User: The target is the HTH-type transcriptional regulator SarZ from Hyphomicrobiales, possibly a single domain of it: MPAPIIPADPDELAAQIKLDVLICFAAYSASHAFSRFYRPMLDKLGLTYPQFIVLMVLWEKGKTTMKALTSELMLDSNTLTPLLKKLEAAGLVERSRNKDDERVLDVAPTAKAMALKPDGQKASLALALATGESLEGVLELQQRLTRARDNIEKALEA

The starting design is an 88-residue minibinder: PTLKEELKMLDEIAKEKNKMQKIAFLELFVKVGAVQKEAKEHPEKHPPEDVEATIQGKIDEFDAFNKAVDAIKWKVRQRKGKVEEMMQ

Modelled complex:
């Protein structure tokens, strides 16, 4: 009989399948909880959750490139471009051709966007506290999620 | 220093200021978390309004620190733009 990659006990197999579903479901439902948590602040700022995620990256990095944003956010450009166009129309983002290479599109937060950063930081603090985790726990969660994401991306390239 | 050397120095200053702000945010998280934990464990010692005022005080200190650092980062960004213009 083949080795125990597939358990012989049906209850053990069911627990294994449940664990796999729990990982996918946990990540999916956590994202919804984050979005719901931010909803009151986002409504006041006139932002959608994807727009807020883009701003968080720009607050952290400042001026960056379209390519760096697509890589950081795990979004393709056909998804990211409409988000940036709406942010630009709202006066929160500037897009420009790079001085050194016109094929490169630079993306930067405006002064108006930077003025929103304190509200975003306060919301981020409140979310981190609402998790009930210690600082170490929050950092561990971030690290484990990021590592899992990177490993999955690496497996897709193989 | 050359214009290229000045750009490198300005970039290093911006990196150091960003690091300072990240550390300050993590410290705020720890401080606020400690206040909330103490209040939760000993609610008879910590009226909710006093807890709320203490937390707001820590947030205000953090905001003031960040605003001071952002003012420095703004000056760095303005000087960087000027140096880049001079290099054209």
């Amino acid at each position: 009989m083949p080795a125990p990659i597939i358990p012989a006990d049906p209850d053990e197999l069911a627990a294994q399948i449940k664990l796999d579903v729990l990982i996918c479901f946990a990540a999916y439902s956590a994202s919804h909880a984050f979005s719901r948590f931010y909803r009151p602040m986002l409504d006041k700022l006139g932002l959608t959750y994807p727009q807020f995620i883009v701003l968080m990256v720009l607050w952290e990095k400042g001026k960056t490139t379209m390519k760096a944003l697509t890589s950081e956010l795990m979004l393709d450009s056909n998804t990211l471009t409409p988000l940036l166009k709406k942010l630009e129309a709202a006066g929160l983002v500037e897009r420009s051709r790079n001085k050194d290479d016109e094929r490169v599109l630079d993306v930067a937060p405006t002064a108006k966007a930077m003025a929103l950063k304190p509200d975003g930081q306060k919301a981020s603090l409140a979310l981190a506290l609402a998790t009930g985790e210690s600082l170490e726990g929050v950092l561990e969660l971030q690290q484990r999620l990021t590592r899992a994401r990177d490993n999955i991306e690496k497996a897709l390239e193989a | 220093p050359t214009l290229k050397e000045e750009l490198k120095m300005l970039d290093e200053i911006a990196k150091e200021k960003n690091k300072m702000q990240k550390i300050a945010f993590l410290e705020l998280f720890v401080k606020v978390g400690a206040v909330q934990k103490e209040a939760k464990e000993h609610p008879e010692k910590h009226p909710p309004e006093d807890v709320e005022a203490t937390i707001q005080g820590k947030i205000d200190e953090f905001d003031a620190f960040n605003k001071a650092v952002d003012a420095i980062k703004w000056k760095v960004r303005q000087r960087k733009g000027k140096v880049e213009e001079m290099m054209q």

What is the site like?

Expert: It is mostly helical. Target L125, A128, L129, L135 and V138 offer a hydrophobic surface, while M114 and P118 lie among the polar K117, Q121 and K122. The site also takes in L58 to K63 and a loop bearing K99 and D100. Nothing here is measured in a lab: every structure and outcome is a computed prediction.

User: What does R77W do in the binder's second helix?

Expert: It is predicted to boost binding greatly. The start has no reliably modelled placement, whereas this variant docks with W77 against target K61, G62 and M114. A broad aromatic ring probably suits that surface better than a flexible, charged arginine. This becomes the incumbent, the best design so far, on which mutations are made.

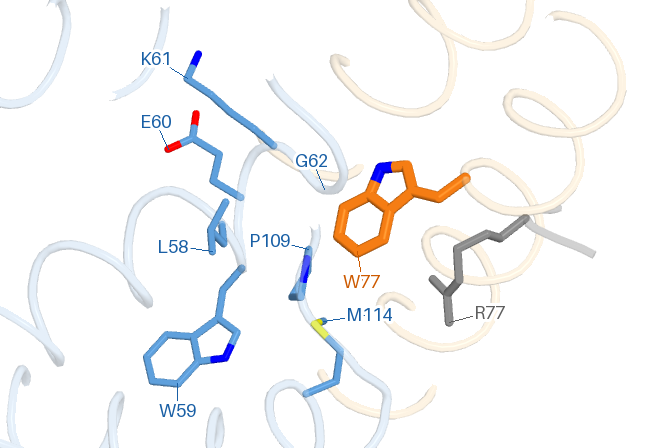
Binder R77W near target K61, G62 and M114, with the old side chain gray, the new one orange and target residues blue. These views use one predicted model apiece and draw its polar contacts as dashes; a bond that most other predictions lack is treated as absent in the text.

User: And N66E with W74L, on the same helix?

Expert: Predicted binding is about the same, so the incumbent stays. Binder E66 keeps the hydrogen bond to target Q121 and adds a salt bridge to K117, but L74 gives up tryptophan's packing against T110, A111 and M114. Binder E84 also loses its salt bridge to target K63. Gains and losses may cancel.

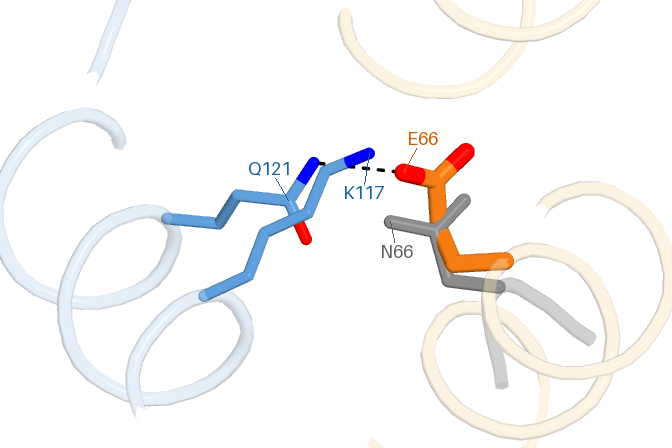
Binder N66E with target K117 and Q121.

User: What about H46V with W77R?

Expert: The pair is expected to reduce affinity sharply and is dropped. Binder H46 sits in a loop without lasting target contact, while W77 lies against target K61, G62 and M114. The variant no longer docks convincingly, most likely because it undoes R77W.

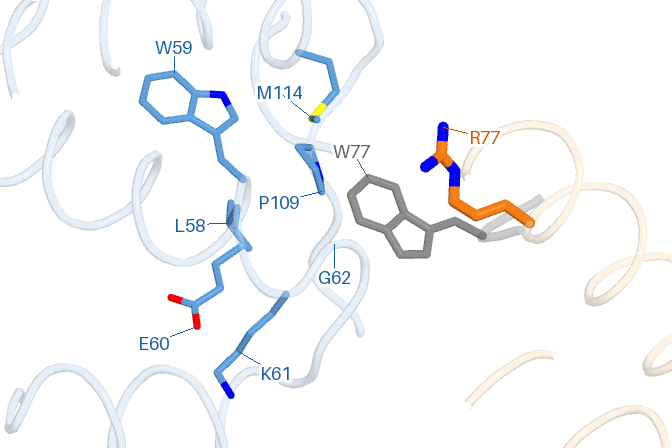
Binder W77R beside target K61, G62 and M114.

User: How does W77Y fare?

Expert: It is a far poorer predicted binder, so W77 stays. Tyrosine reaches target G62 but not K61 or M114. Binder W74 also loses target T110 and A111, and binder E84 its bridge to K63. Aromaticity alone seems insufficient; the larger indole may also steady neighboring contacts.

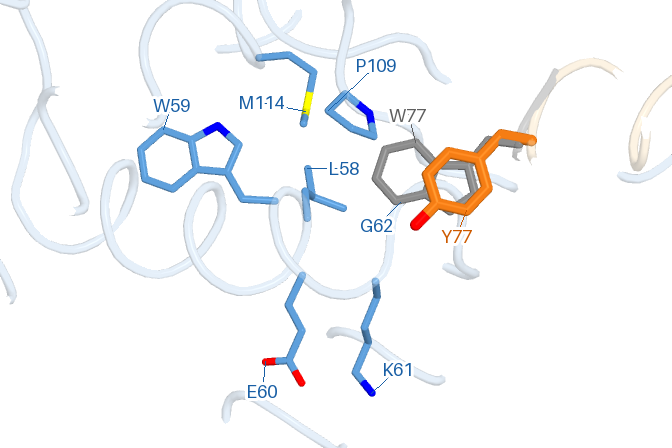
Binder W77Y with target K61, G62 and M114.

User: What happens with F29L in the first helix?

Expert: Expected affinity hardly moves, and F29 is retained. Leucine still meets target L125, A128 and L129, though it misses S134, L135 and V138. Covering the former group with a hydrophobic side chain may be enough.

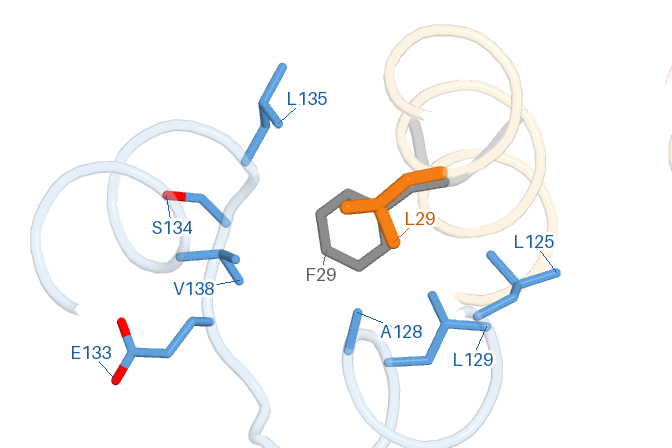
Binder F29L among target L125, A128, L129, L135 and V138.

User: And D63Q together with E85D, both in the second helix?

Expert: This variant is predicted to bind better and becomes the incumbent. Binder residue 63 trades a salt bridge with target K122 for packing against it and a hydrogen bond to the P118 backbone. Binder D85 keeps the salt bridge to target K99 and adds packing there. This comparison alone cannot credit either mutation.

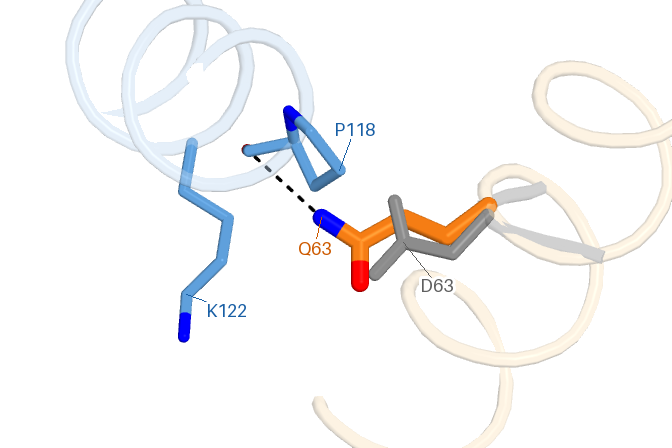
Binder D63Q with target P118 and K122.

User: What do F29M and D85T do together?

Expert: They are predicted to diminish binding, and neither is kept. Binder M29 holds target L125, A128, L135 and V138 but loses L129 and S134. Neutral T85 only grazes target K99, with no salt bridge. Either loss could be responsible.

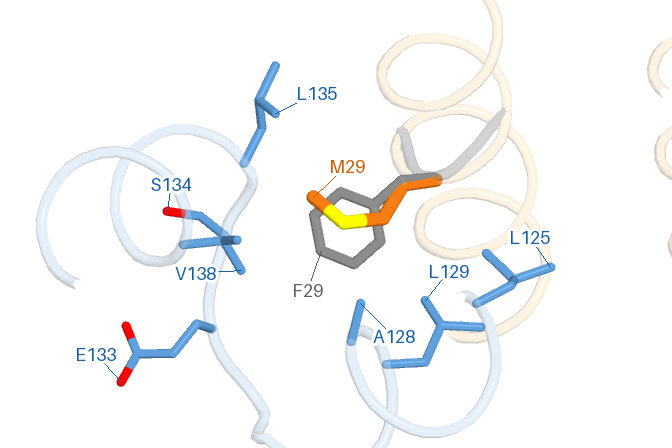
Binder F29M among target L125, A128, L129, L135 and V138.

User: How about I59Y in the second helix?

Expert: It is predicted to bind worse, so I59 stays. Isoleucine rests against target L125, whereas tyrosine lies against K122 and hydrogen-bonds to the P118 backbone. Binder D85 also loses its packing with target K99. The new polar contact apparently does not repay the lost hydrophobic fit.

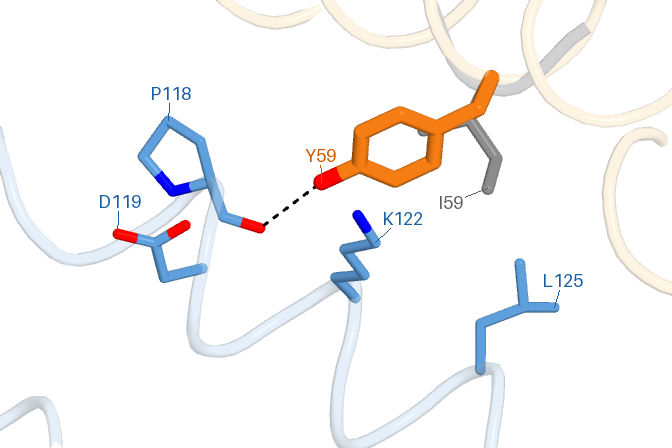
Binder I59Y with target P118, K122 and L125.

User: What does D70W do, midway along that helix?

Expert: It is expected to reduce affinity greatly and is set aside. Binder D70 lies against target K117 and forms a salt bridge with it; with tryptophan, no dependable complex emerges. Losing the charge and adding bulk are both plausible causes.

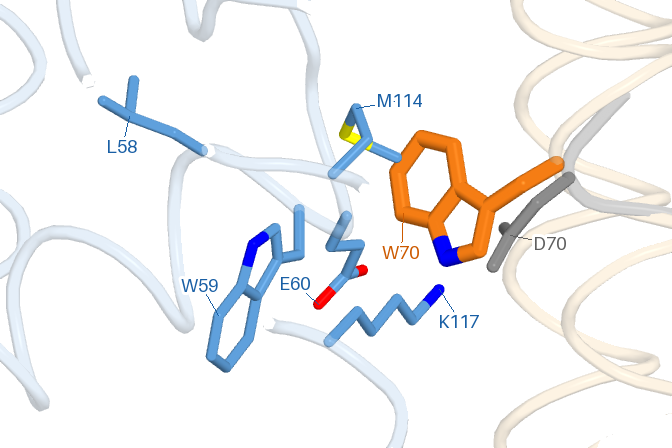
Binder D70W laid onto the earlier design's pose, near target W59, M114 and K117.

User: And D85E on its own?

Expert: Predicted affinity is essentially unchanged, and the incumbent keeps D85. Glutamate preserves the salt bridge to target K99 without the extra packing, so either acid seems to serve. This reversal suggests that D63Q supplies the gain in the D63Q and E85D pair.

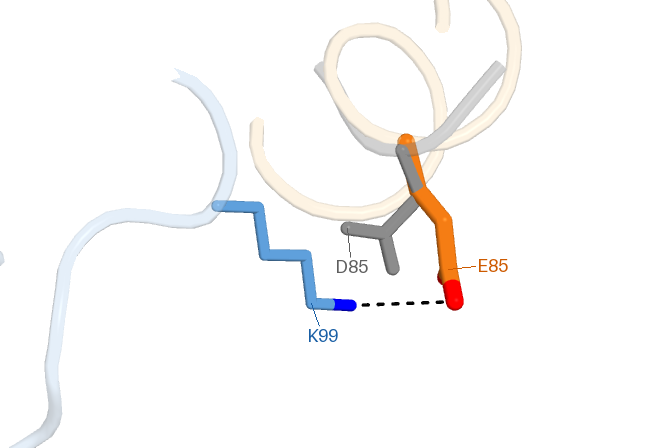
Binder D85E beside target K99.

User: What about N66S?

Expert: It is expected to enhance affinity, making this the new incumbent. Serine hydrogen-bonds to target Q121, as asparagine does. Elsewhere, binder Q21 gains a hydrogen bond to target K117, and binder D70 gains contact with target M114. The smaller side chain may let its neighbors settle closer.

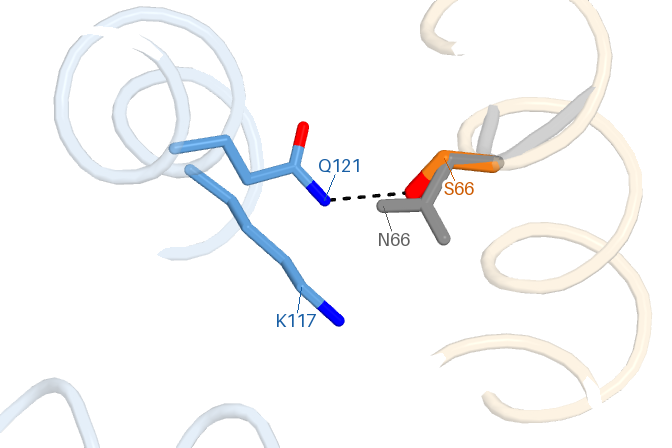
Binder N66S with target K117 and Q121.

User: How does D70N compare?

Expert: It is a poorer predicted binder, so D70 remains. Asparagine still touches target M114, but a hydrogen bond replaces the salt bridge and packing with K117. Since the two side chains are similar in size, the negative charge probably matters.

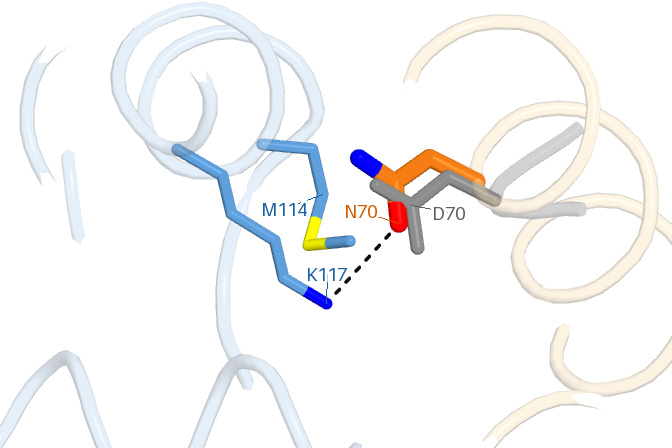
Binder D70N with target M114 and K117.

User: And F62I in the second helix?

Expert: It is predicted to diminish binding and is not carried forward. Binder F62 leans on target Q121, while isoleucine makes no persistent contact. The shorter, branched side chain probably cannot span the gap that the ring fills.

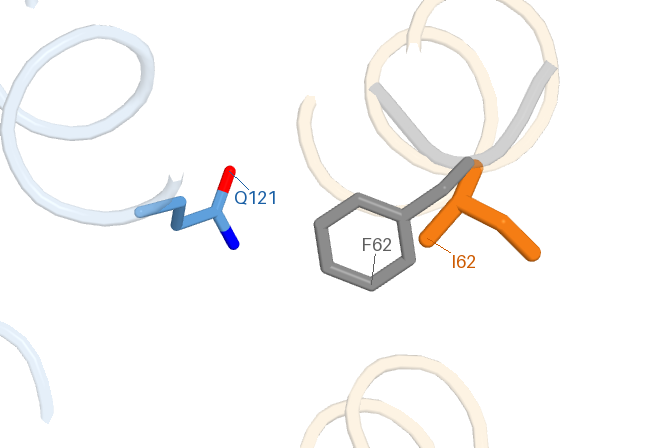
Binder F62I near target Q121.

User: What does Q36I do in the first helix?

Expert: It is predicted to bind about equally well, leaving the incumbent in place. Glutamine only brushes target L129, and isoleucine nestles against it. That hydrophobic pairing looks suitable, and the contacts do not explain why it brings no clear benefit.

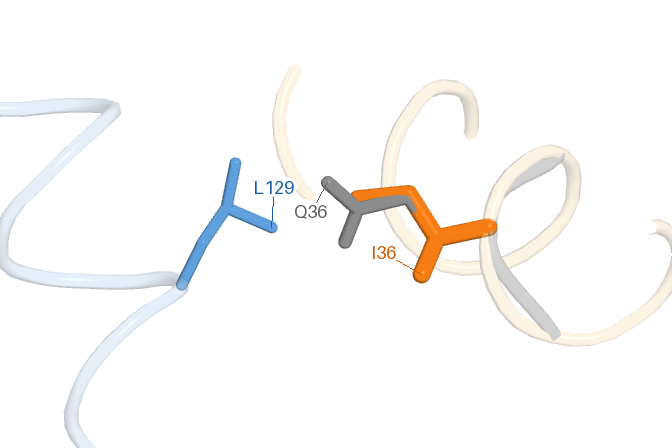
Binder Q36I beside target L129.

User: What about Q63W with D70E?

Expert: The variant is predicted to bind far worse and is discarded. In the incumbent, Q63 touches target P118 and hydrogen-bonds to its backbone, while D70 meets M114 and pairs with K117. With both changed, the binder's placement becomes uncertain. Larger side chains may crowd this region, but their effects cannot be separated here.

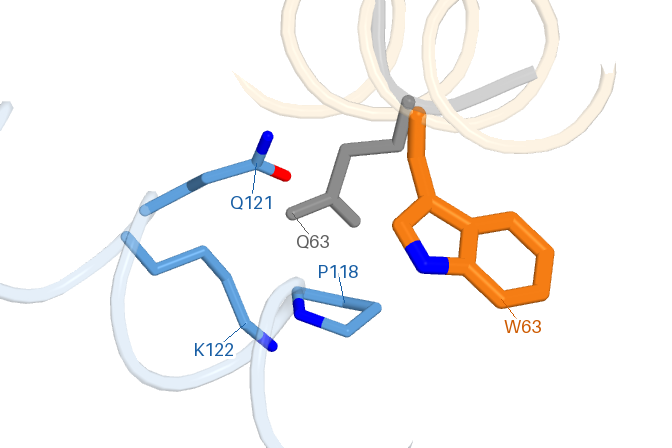
Binder Q63W laid onto the earlier design's pose, with target P118, Q121 and K122.

User: And K22A in the first helix, combined with D70E?

Expert: This pair is expected to reduce affinity, so the incumbent stands. Binder A22 loses the salt bridge to target E60, which binder W77 now touches. Binder E70 keeps the bridge to target K117 but leaves M114. Either mutation may carry the cost. Since E70 permits docking here, Q63W probably contributes to the previous variant's larger drop.

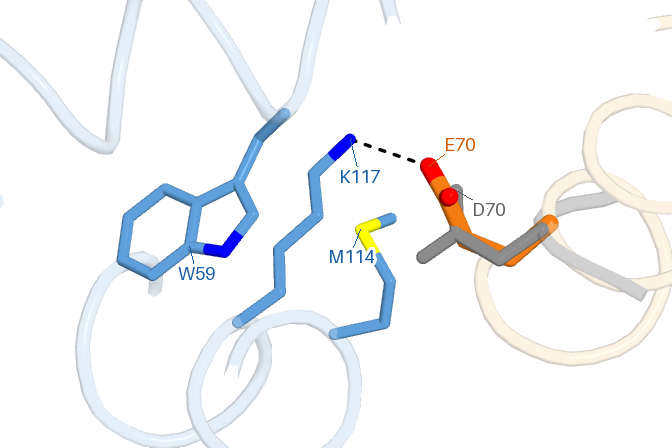
Binder D70E with target W59, M114 and K117.

User: How do L26Y and F62R fare together?

Expert: They make a poorer predicted binder and are not adopted. Y26, in the binder's first helix, keeps contact with target L135 and extends to L139, but binder R62 loses the packing against target Q121. That loss echoes F62I and may explain the result, although L26Y is untested alone.

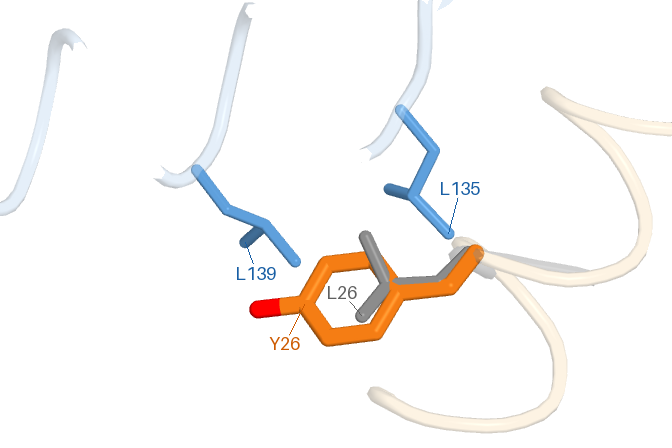
Binder L26Y with target L135 and L139.

User: What about Q88W, in the binder's C-terminal loop?

Expert: Predicted binding stays roughly level, and Q88 is kept. Tryptophan retains a hydrogen bond to target D100 and adds packing against it. Extra contact may count for little at a chain end, which is often mobile.

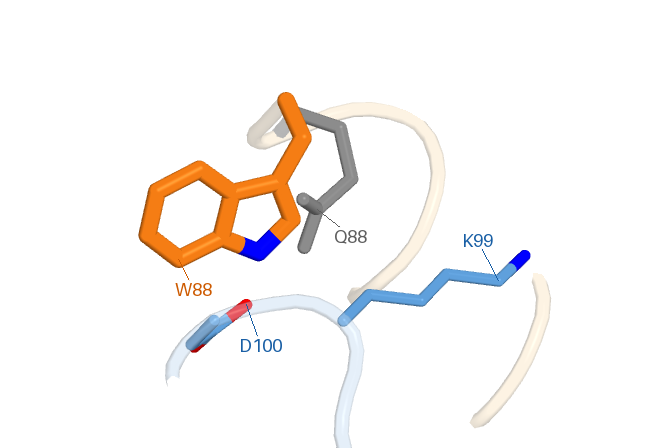
Binder Q88W with target K99 and D100.

User: Which design comes out best overall?

Expert: The incumbent carrying D63Q, N66S, R77W and E85D is predicted to bind far better than the start, with a confidently modelled interface.

Its sequence is: PTLKEELKMLDEIAKEKNKMQKIAFLELFVKVGAVQKEAKEHPEKHPPEDVEATIQGKIDEFQAFSKAVDAIKWKVWQRKGKVEDMMQ

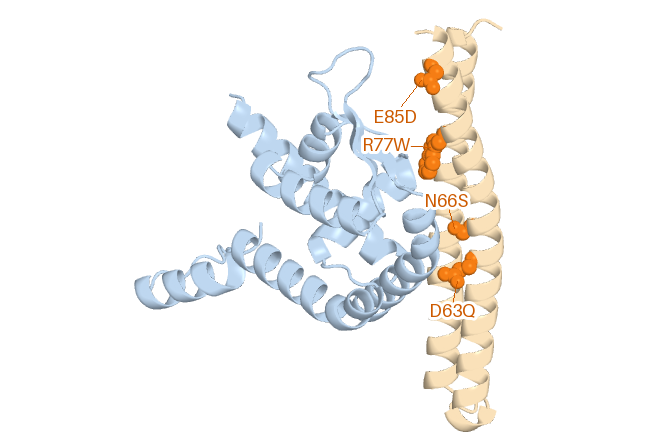
The whole final complex, with the target pale blue, the binder pale orange and the side chains that differ from the start as orange spheres.

User: So what does this target want from a binder?

Expert: The predictions favor two hydrophobic anchors with well-fitted polar contacts between them. One is binder W77 against target K61, G62 and M114, with binder W74 alongside. The other covers the target patch around L125, L129 and L135, using binder F25, L26, L28, F29, V30, V32 and I59. Leucine serves about as well as phenylalanine at 29.

Between the anchors, they favor binder aspartate at 70 facing target K117, a small serine at 66 and phenylalanine at 62 beside Q121, and probably glutamine at 63 for the P118 backbone. Binder K22, E84 and D85 pair with target E60, K63 and K99, though no variant isolates the value of those bridges. Either acid suits position 85.

The predictions argue against arginine or tyrosine at binder position 77, asparagine or tryptophan at 70, tyrosine at 59 and giving up the ring at 62. Tryptophan at 63 is suspect too, on paired evidence only. Added packing at 36 or 88 brings no clear predicted gain, so the fit at the anchors and the polar center comes first.